Cold shock protein CspA is a small bacterial protein that binds single-stranded nucleic acids. The site in question was a face of its beta strands bearing exposed phenylalanines, together with the neighboring loops and a short helix. The binder was a nanobody. All structures and binding effects described here were computed, and none was measured.

Target sequence: MAIGTVKWFNPVKGFGFITPDEGGSDAFVHISAVERAGLSTLQEGQRVNYELQPGRNGKSSAENLSVSE

Starting nanobody: EVQLVESGGGVVQPGGSLRLSCAASGFTFSSYPMYWYRQAAGIERELIASILTSGRANYVDSVKGRFTISRDNSENTMYLQMNSLRAEDTGLYYCASMTLESMRQGGEPDYWGQGTLVTVSS

The two are predicted to dock like this:
């Protein structure tokens, strides 16, 4: 479980990035993970909980998103 | 070899309609998000609409309510229905697709068609 801040998300392109609170590389987020969380989009600056999970080619993506307080 | 071939462009008066098609081959069409871009003379290519593998459609504000993107996975074809056309819609319209790897790098589409010309003039 990680917490971060949405760096940007483009719903027309279908992806974006989350800046982790702990630092390090930005977390990639695909719109399918946003939809699975019951959200239509993400907003720049939005605080989210997420888990990095391996995607295609073993590279991680943010999953299990929820709005953080 | 991946190929995207647009068709359906033409000359139309303001307020008119056109339907563009994009025939895809050389990849598993249903596994890729598909995009429409347009390019007016002297302006960089701009993204105007997308349709995800789920079928979810997204639009930029300038075309929202006037354009409808759709896909038919059984025919490997994407469509753009353009209604209420305006002079500023004139340009070369491209279909495109983006791999997951390019998305992860924050990049641009990997595959492009040659474009189909739409001219809106009175």
């Amino acid at each position: 479980m990680a917490i971060g801040t949405v760096k940007w998300f483009n719903p027309v392109k279908g992806f974006g990035f989350i800046t982790p609170d702990e630092g390090g590389s930005d977390a990639f987020v695909h719109i399918s993970a946003v939809e699975r969380a019951g959200l239509s989009t993400l907003q720049e600056g939005q605080r989210v909980n997420y888990e990095l999970q391996p995607g295609r080619n073993g590279k991680s993506s943010a999953e299990n998103l929820s709005v953080s307080e | 070899e991946v190929q995207l071939v647009e068709s359906g462009g033409g000359v139309v008066q303001p307020g008119g309609s056109l339907r563009l098609s994009c025939a895809a081959s050389g990849f598993t069409f249903s596994s890729y998000p598909m995009y429409w871009y347009r390019q007016a003379a002297g302006i960089e290519r701009e993204l105007i609409a997308s349709i995800l593998t789920s079928g979810r459609a997204n639009y930029v504000d300038s075309v929202k309510g006037r354009f409808t993107i759709s896909r038919d996975n059984s025919e490997n074809t994407m469509y753009l229905q353009m209604n209420s056309l305006r002079a500023e819609d004139t340009g070369l319209y491209y279909c495109a697709s983006m791999t997951l790897e390019s998305m992860r790098q924050g990049g641009e589409p990997d595959y492009w068609g040659q474009g189909t010309l739409v001219t809106v003039s009175s």

Numbering runs sequentially along each chain, not by an antibody scheme. At the start, binder Tyr35 in CDR1, Leu47 in the framework, and Ser50 and Asn58 in CDR2 surrounded the target loop from Pro11 to Lys13, while binder Arg56 reached the helix. In CDR3, Met98, Leu100, Met103 and Arg104 covered target Phe15 and Phe28, and binder Glu101 and Glu108 paired with target Lys59 and Lys13, respectively.

The first variant, Ser50Asn/Met98Asp, changed a serine that hydrogen bonded to the backbone of target Val12 and a methionine that lay against target Phe15. It ranked worse than the start. No reliable complex emerged, so the cause was uncertain, although a charged aspartate would be a poor partner for an aromatic face.

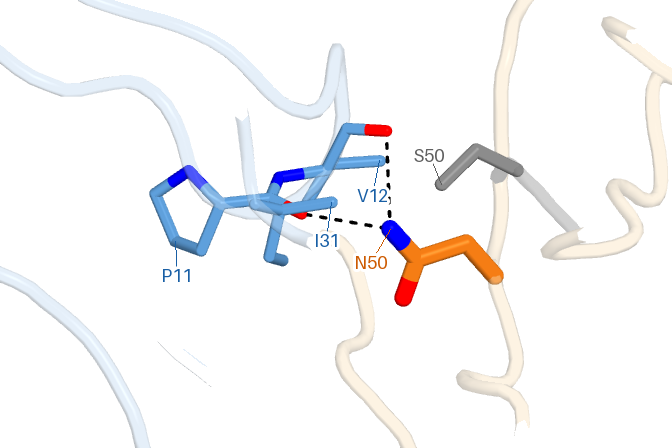
Ser50Asn near target Pro11, Val12 and Ile31, with the old side chain gray, the new one orange and target residues blue. Here and below, any dashes link polar atoms that lie close in one sampled model; the text counts only contacts that most of the models share.

Arg104Phe replaced a CDR3 arginine that rested on target Phe28 and Lys59 and hydrogen bonded to target Ser61 and the backbone of Lys59 and Ser60. The substitution was computed to be favorable, and this variant became the running best. Phenylalanine kept the packing without the hydrogen bonds, while binder Leu100 lost contact with target Phe28. A ring may have suited that aromatic neighbor, or removing a positive charge beside target Lys59 may have helped.

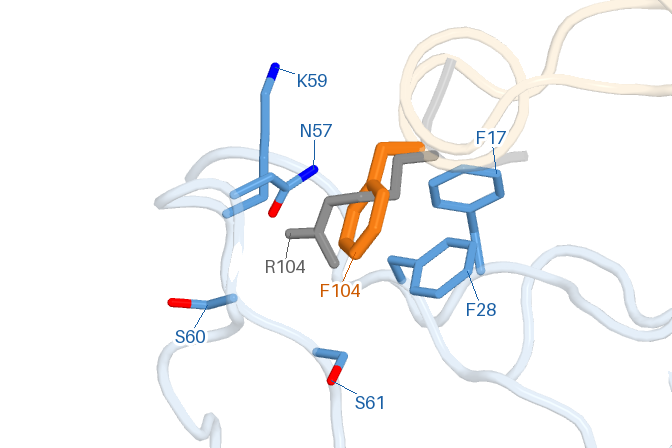
Arg104Phe among target Phe28, Lys59, Ser60 and Ser61.

Tyr35Leu/Arg56Met altered the tyrosine that lay along target Lys13 and hydrogen bonded to its backbone, as well as the arginine that formed a salt bridge with target Glu35. This variant was predicted to bind far more weakly than the running best. It could not be placed on the target with confidence. Neither new side chain could supply the old polar interaction, and either loss might have mattered.

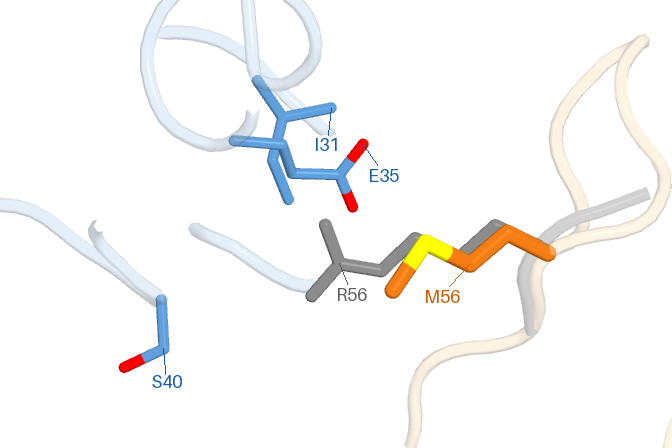
Arg56Met, laid onto the earlier design's pose, near target Ile31, Glu35 and Ser40.

Phe104Gln exchanged the ring lying on target Phe28 and Lys59 for a neutral amide. The ranking was essentially unchanged, and the running best kept phenylalanine. Glutamine held both contacts and added a hydrogen bond to target Asn57. Binder Leu52, Arg56 and Leu100 gained contacts with target Ile31, Ser40 and Phe28, respectively, but binder Glu101 lost its salt bridge. An aromatic ring therefore seemed dispensable at position 104.

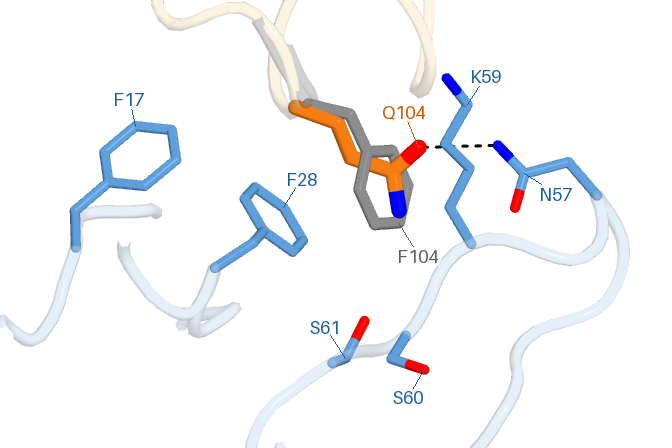
Phe104Gln beside target Phe28, Asn57 and Lys59.

Tyr35Phe/Glu101Tyr changed the binder's hydrogen bond donor to the backbone of target Lys13 and its salt bridge partner for target Lys59. The predicted effect was negative. The binding geometry was left uncertain, and the missing hydroxyl, the missing negative charge or both could have been responsible.

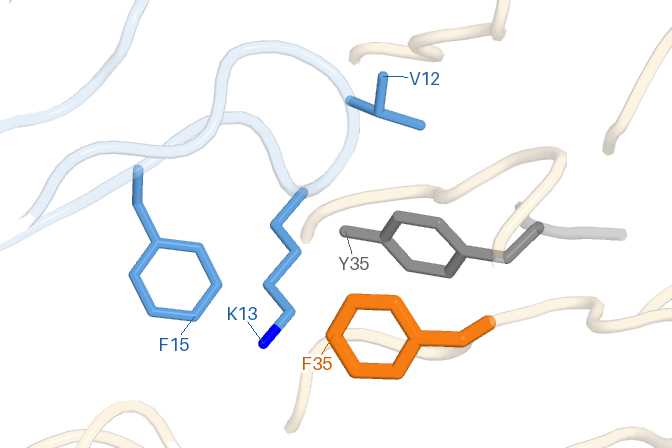
Tyr35Phe next to target Val12, Lys13 and Phe15.

In CDR2, Asn58Ile replaced a residue that sat against target Pro11 and Val12. The variant ranked worse than the running best. Isoleucine touched only Val12 of that pair. Binder Val60 also reached target Val12, and the backbone of binder Gly107 hydrogen bonded to target Lys13, but binder Ser50 and Arg56 lost their packing on target Val12 and Glu35. The branched side chain may have unsettled its neighbors.

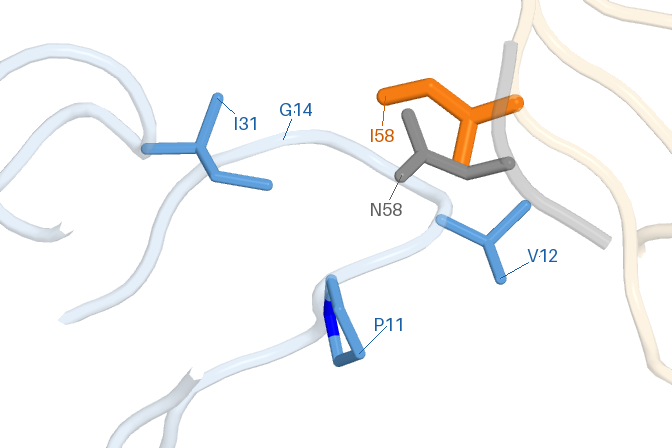
Asn58Ile with target Pro11, Val12, Gly14 and Ile31.

Ser50Thr/Met103Phe added a methyl group to the serine bonded to target Val12 and replaced the CDR3 methionine spanning target Phe15 and Phe28. The pair was computed to be highly unfavorable. With no dependable pose to inspect, crowding was only a possible explanation: both new residues were bulkier, and a rigid ring might not fit where methionine could bend.

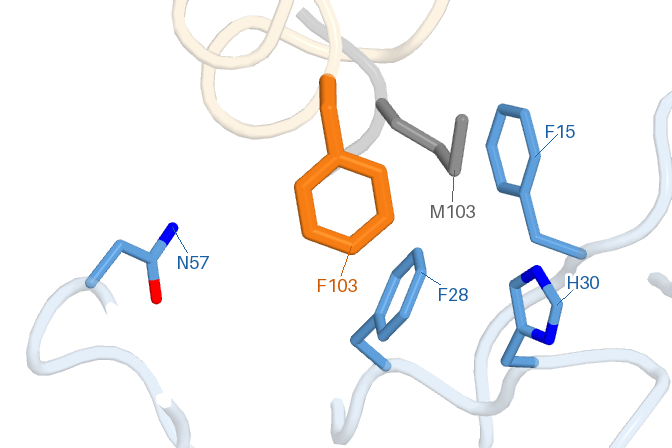
Met103Phe, superimposed on the earlier design's pose, with target Phe15, Phe28 and His30.

Pro109Tyr changed a CDR3 proline that had no persistent contact with the target. Binding was predicted to be weaker. The tyrosine settled against target Lys13, but the salt bridges from binder Glu101 to target Lys59 and from binder Glu108 to target Lys13 both disappeared. The new packing apparently did not make up for them.

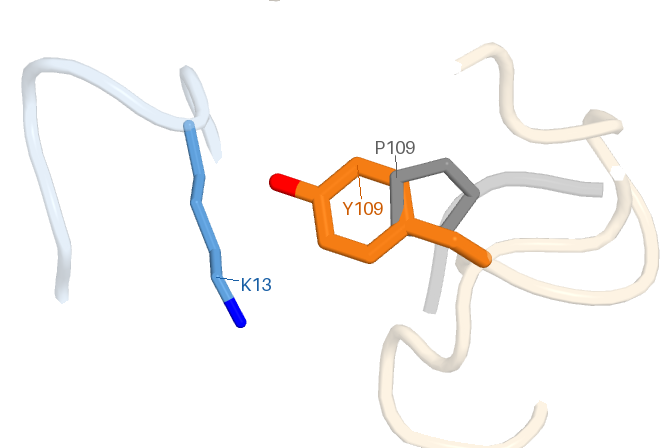
Pro109Tyr alongside target Lys13.

Pro33Ala/Phe104Gln/Pro109Tyr replaced two prolines, in CDR1 and CDR3, that lacked steady target contacts, and the phenylalanine on target Phe28 and Lys59. This variant ranked far better, and all three substitutions passed into the running best. Gln104 kept the packing and hydrogen bonded to target Asn57 and Ser61, and binder Leu100 returned to target Phe28. Ala33 made no lasting contact, Tyr109 only grazed target Lys13, and binder Glu108 lost its salt bridge.

Singly, Phe104Gln had been neutral and Pro109Tyr unfavorable. Alanine may have let the loops settle differently, but it was never tried alone, so the gain could be assigned only to the combination.

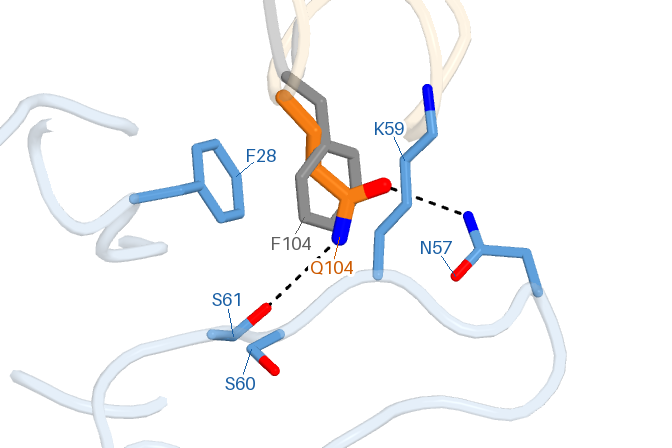
Phe104Gln surrounded by target Phe28, Asn57, Lys59 and Ser61.

Tyr35Gln changed only the tyrosine that packed against target Lys13 and bonded to its backbone. The predicted effect was strongly negative, and the complex no longer had a well-defined pose. Glutamine can also donate a hydrogen bond, which suggested that the reach and rigid surface of tyrosine mattered as well as its polarity.

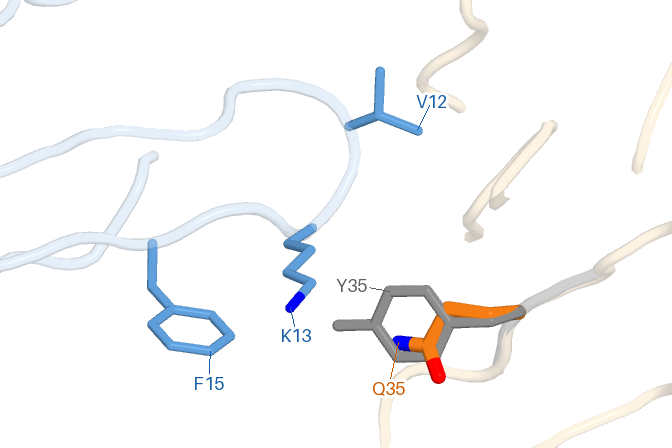
Tyr35Gln, overlaid on the earlier design's pose, near target Val12, Lys13 and Phe15.

Within CDR3, Met98Val/Glu101Gln shortened the residue lying on target Phe15 and neutralized the one paired with target Lys59. The variant was predicted to bind much more weakly. Neither new residue stayed in contact with the target. Valine was probably too short to reach the ring and glutamine lacked the charge for a salt bridge, though their shares of the loss could not be separated.

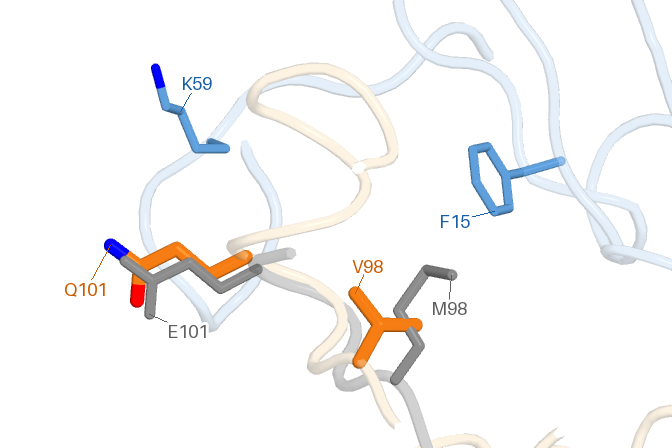
Met98Val and Glu101Gln with target Phe15 and Lys59.

Arg56Asn/Gln104Val replaced the arginine paired with target Glu35 and the glutamine that packed on target Phe28 and Lys59 while bonding to Asn57 and Ser61. It ranked far worse than the running best. Asparagine scarcely reached target Glu35, and valine kept the packing but made neither hydrogen bond. Losing polar interactions at two parts of the site was the likely cost.

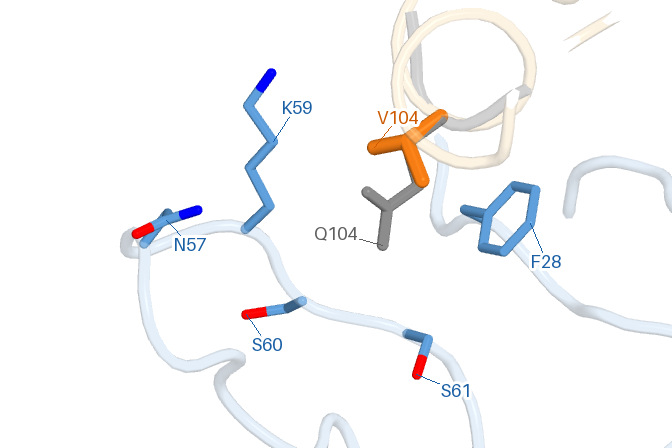
Gln104Val amid target Phe28, Asn57, Lys59 and Ser61.

Tyr35Asn/Tyr59Asn/Tyr109Ser exchanged three binder tyrosines for small polar residues. Tyr35 had held target Lys13, whereas Tyr59 and Tyr109 had only brushed target Val12 and Lys13, respectively. The set was computed to be very unfavorable and gave no trustworthy pose. In light of Tyr35Gln, the change at position 35 could have been enough, but the others may have contributed.

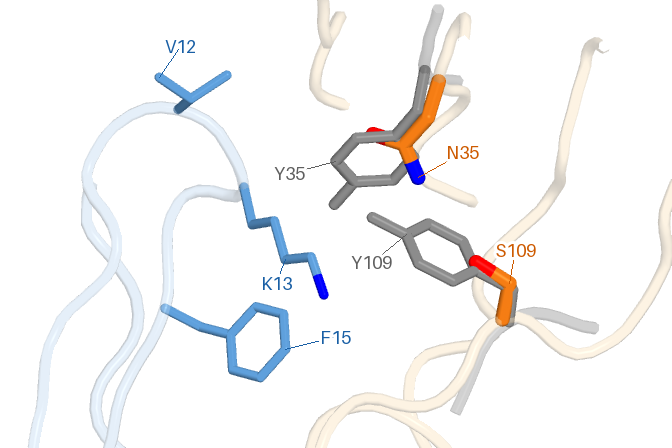
Tyr35Asn and Tyr109Ser near target Val12, Lys13 and Phe15.

Ser50Arg/Arg56His changed the CDR2 residues that bonded to the backbone of target Val12 and paired with target Glu35. The predicted effect was large and negative. Arg50 hydrogen bonded to the backbone of target Pro11 and Val12, and binder Asn58, Val60 and Tyr109 gained contacts along the same loop, but His56 hardly met target Glu35. The lost salt bridge, or the cost of accommodating arginine at position 50, may have outweighed these additions.

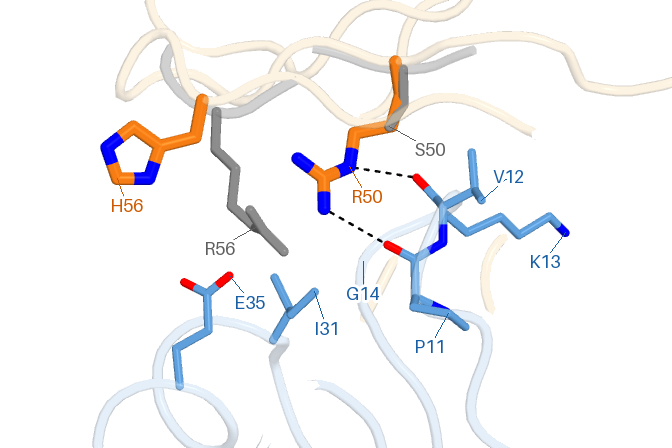
Ser50Arg and Arg56His beside target Pro11, Val12, Ile31 and Glu35.

Arg56Tyr/Tyr59Trp replaced the salt bridge partner of target Glu35 and a tyrosine in light contact with target Val12. This variant ranked worse. Tyr56 only skimmed target Ile31 and Glu35, and Trp59 remained marginal, although binder Asn58 gained a hydrogen bond to the backbone of target Pro11. The result again suggested that the helix favored a long, positively charged partner.

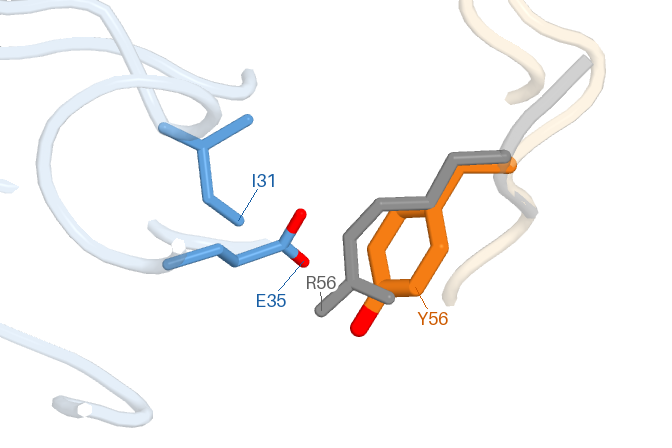
Arg56Tyr next to target Ile31 and Glu35.

Asn58Gly/Thr99Ser trimmed a CDR2 asparagine resting on target Val12 and a CDR3 threonine with no regular target contact. The variant was predicted to bind more tightly and became the running best. Gly58 made only glancing contact with target Val12, and Ser99 made no steady contact, so their own interactions did not explain the gain. Binder Arg56 now hydrogen bonded to the backbone of target Pro11, perhaps using the vacated space, but neither substitution was tested alone.

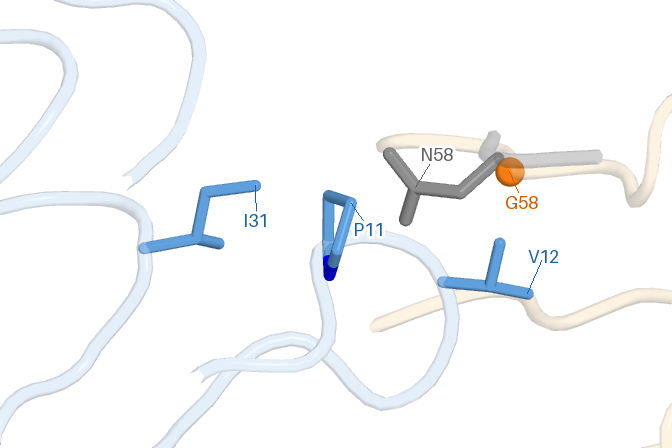
Asn58Gly near target Pro11, Val12 and Ile31.

That variant was the best overall, differing from the start by Pro33Ala/Asn58Gly/Thr99Ser/Arg104Gln/Pro109Tyr. It ranked far better than the starting nanobody, and its interface was predicted with confidence.

Final nanobody: EVQLVESGGGVVQPGGSLRLSCAASGFTFSSYAMYWYRQAAGIERELIASILTSGRAGYVDSVKGRFTISRDNSENTMYLQMNSLRAEDTGLYYCASMSLESMQQGGEYDYWGQGTLVTVSS

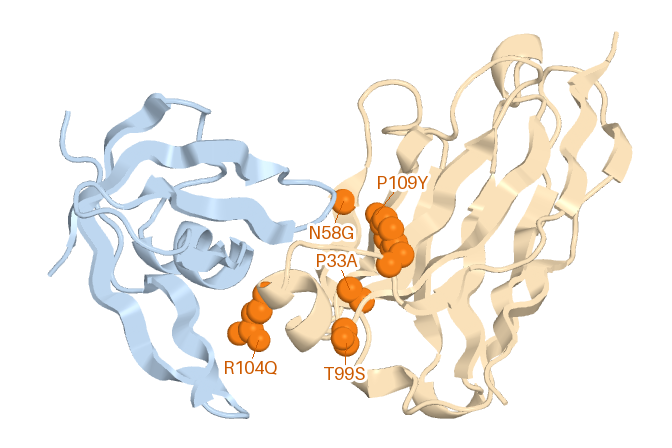
The whole final complex, with the target pale blue, the binder pale orange and side chains that differ from the start as orange spheres.

Taken together, the predictions favored flexible nonpolar side chains over the target's phenylalanines, surrounded by well-placed polar groups. Binder Met98, Leu100 and Met103 covered target Phe15 and Phe28. At binder position 104, phenylalanine and glutamine both served, with glutamine combining packing on target Phe28 and Lys59 with a hydrogen bond to Ser61 in the final design. The target's Val12 and Lys13 were held by binder Leu47 and by two residues that bonded to their backbone, a small Ser50 and an aromatic Tyr35, the latter supported by the clearest single-substitution evidence. Complementary charges completed the interface, with binder Arg56 facing target Glu35 and binder Glu101 facing target Lys59.

The predictions disfavored every variant that replaced binder Tyr35, removed either of those charges, shortened Met98, or enlarged Ser50 or Met103, although all but Tyr35 were changed only in combination. Isoleucine at binder position 58 was also unfavorable, as were variants that gained contacts while giving up the salt bridge to target Glu35. Smaller residues at binder positions 33, 58 and 99, and tyrosine at 109, were favored only as parts of the combinations in which they arrived, and are best carried forward that way.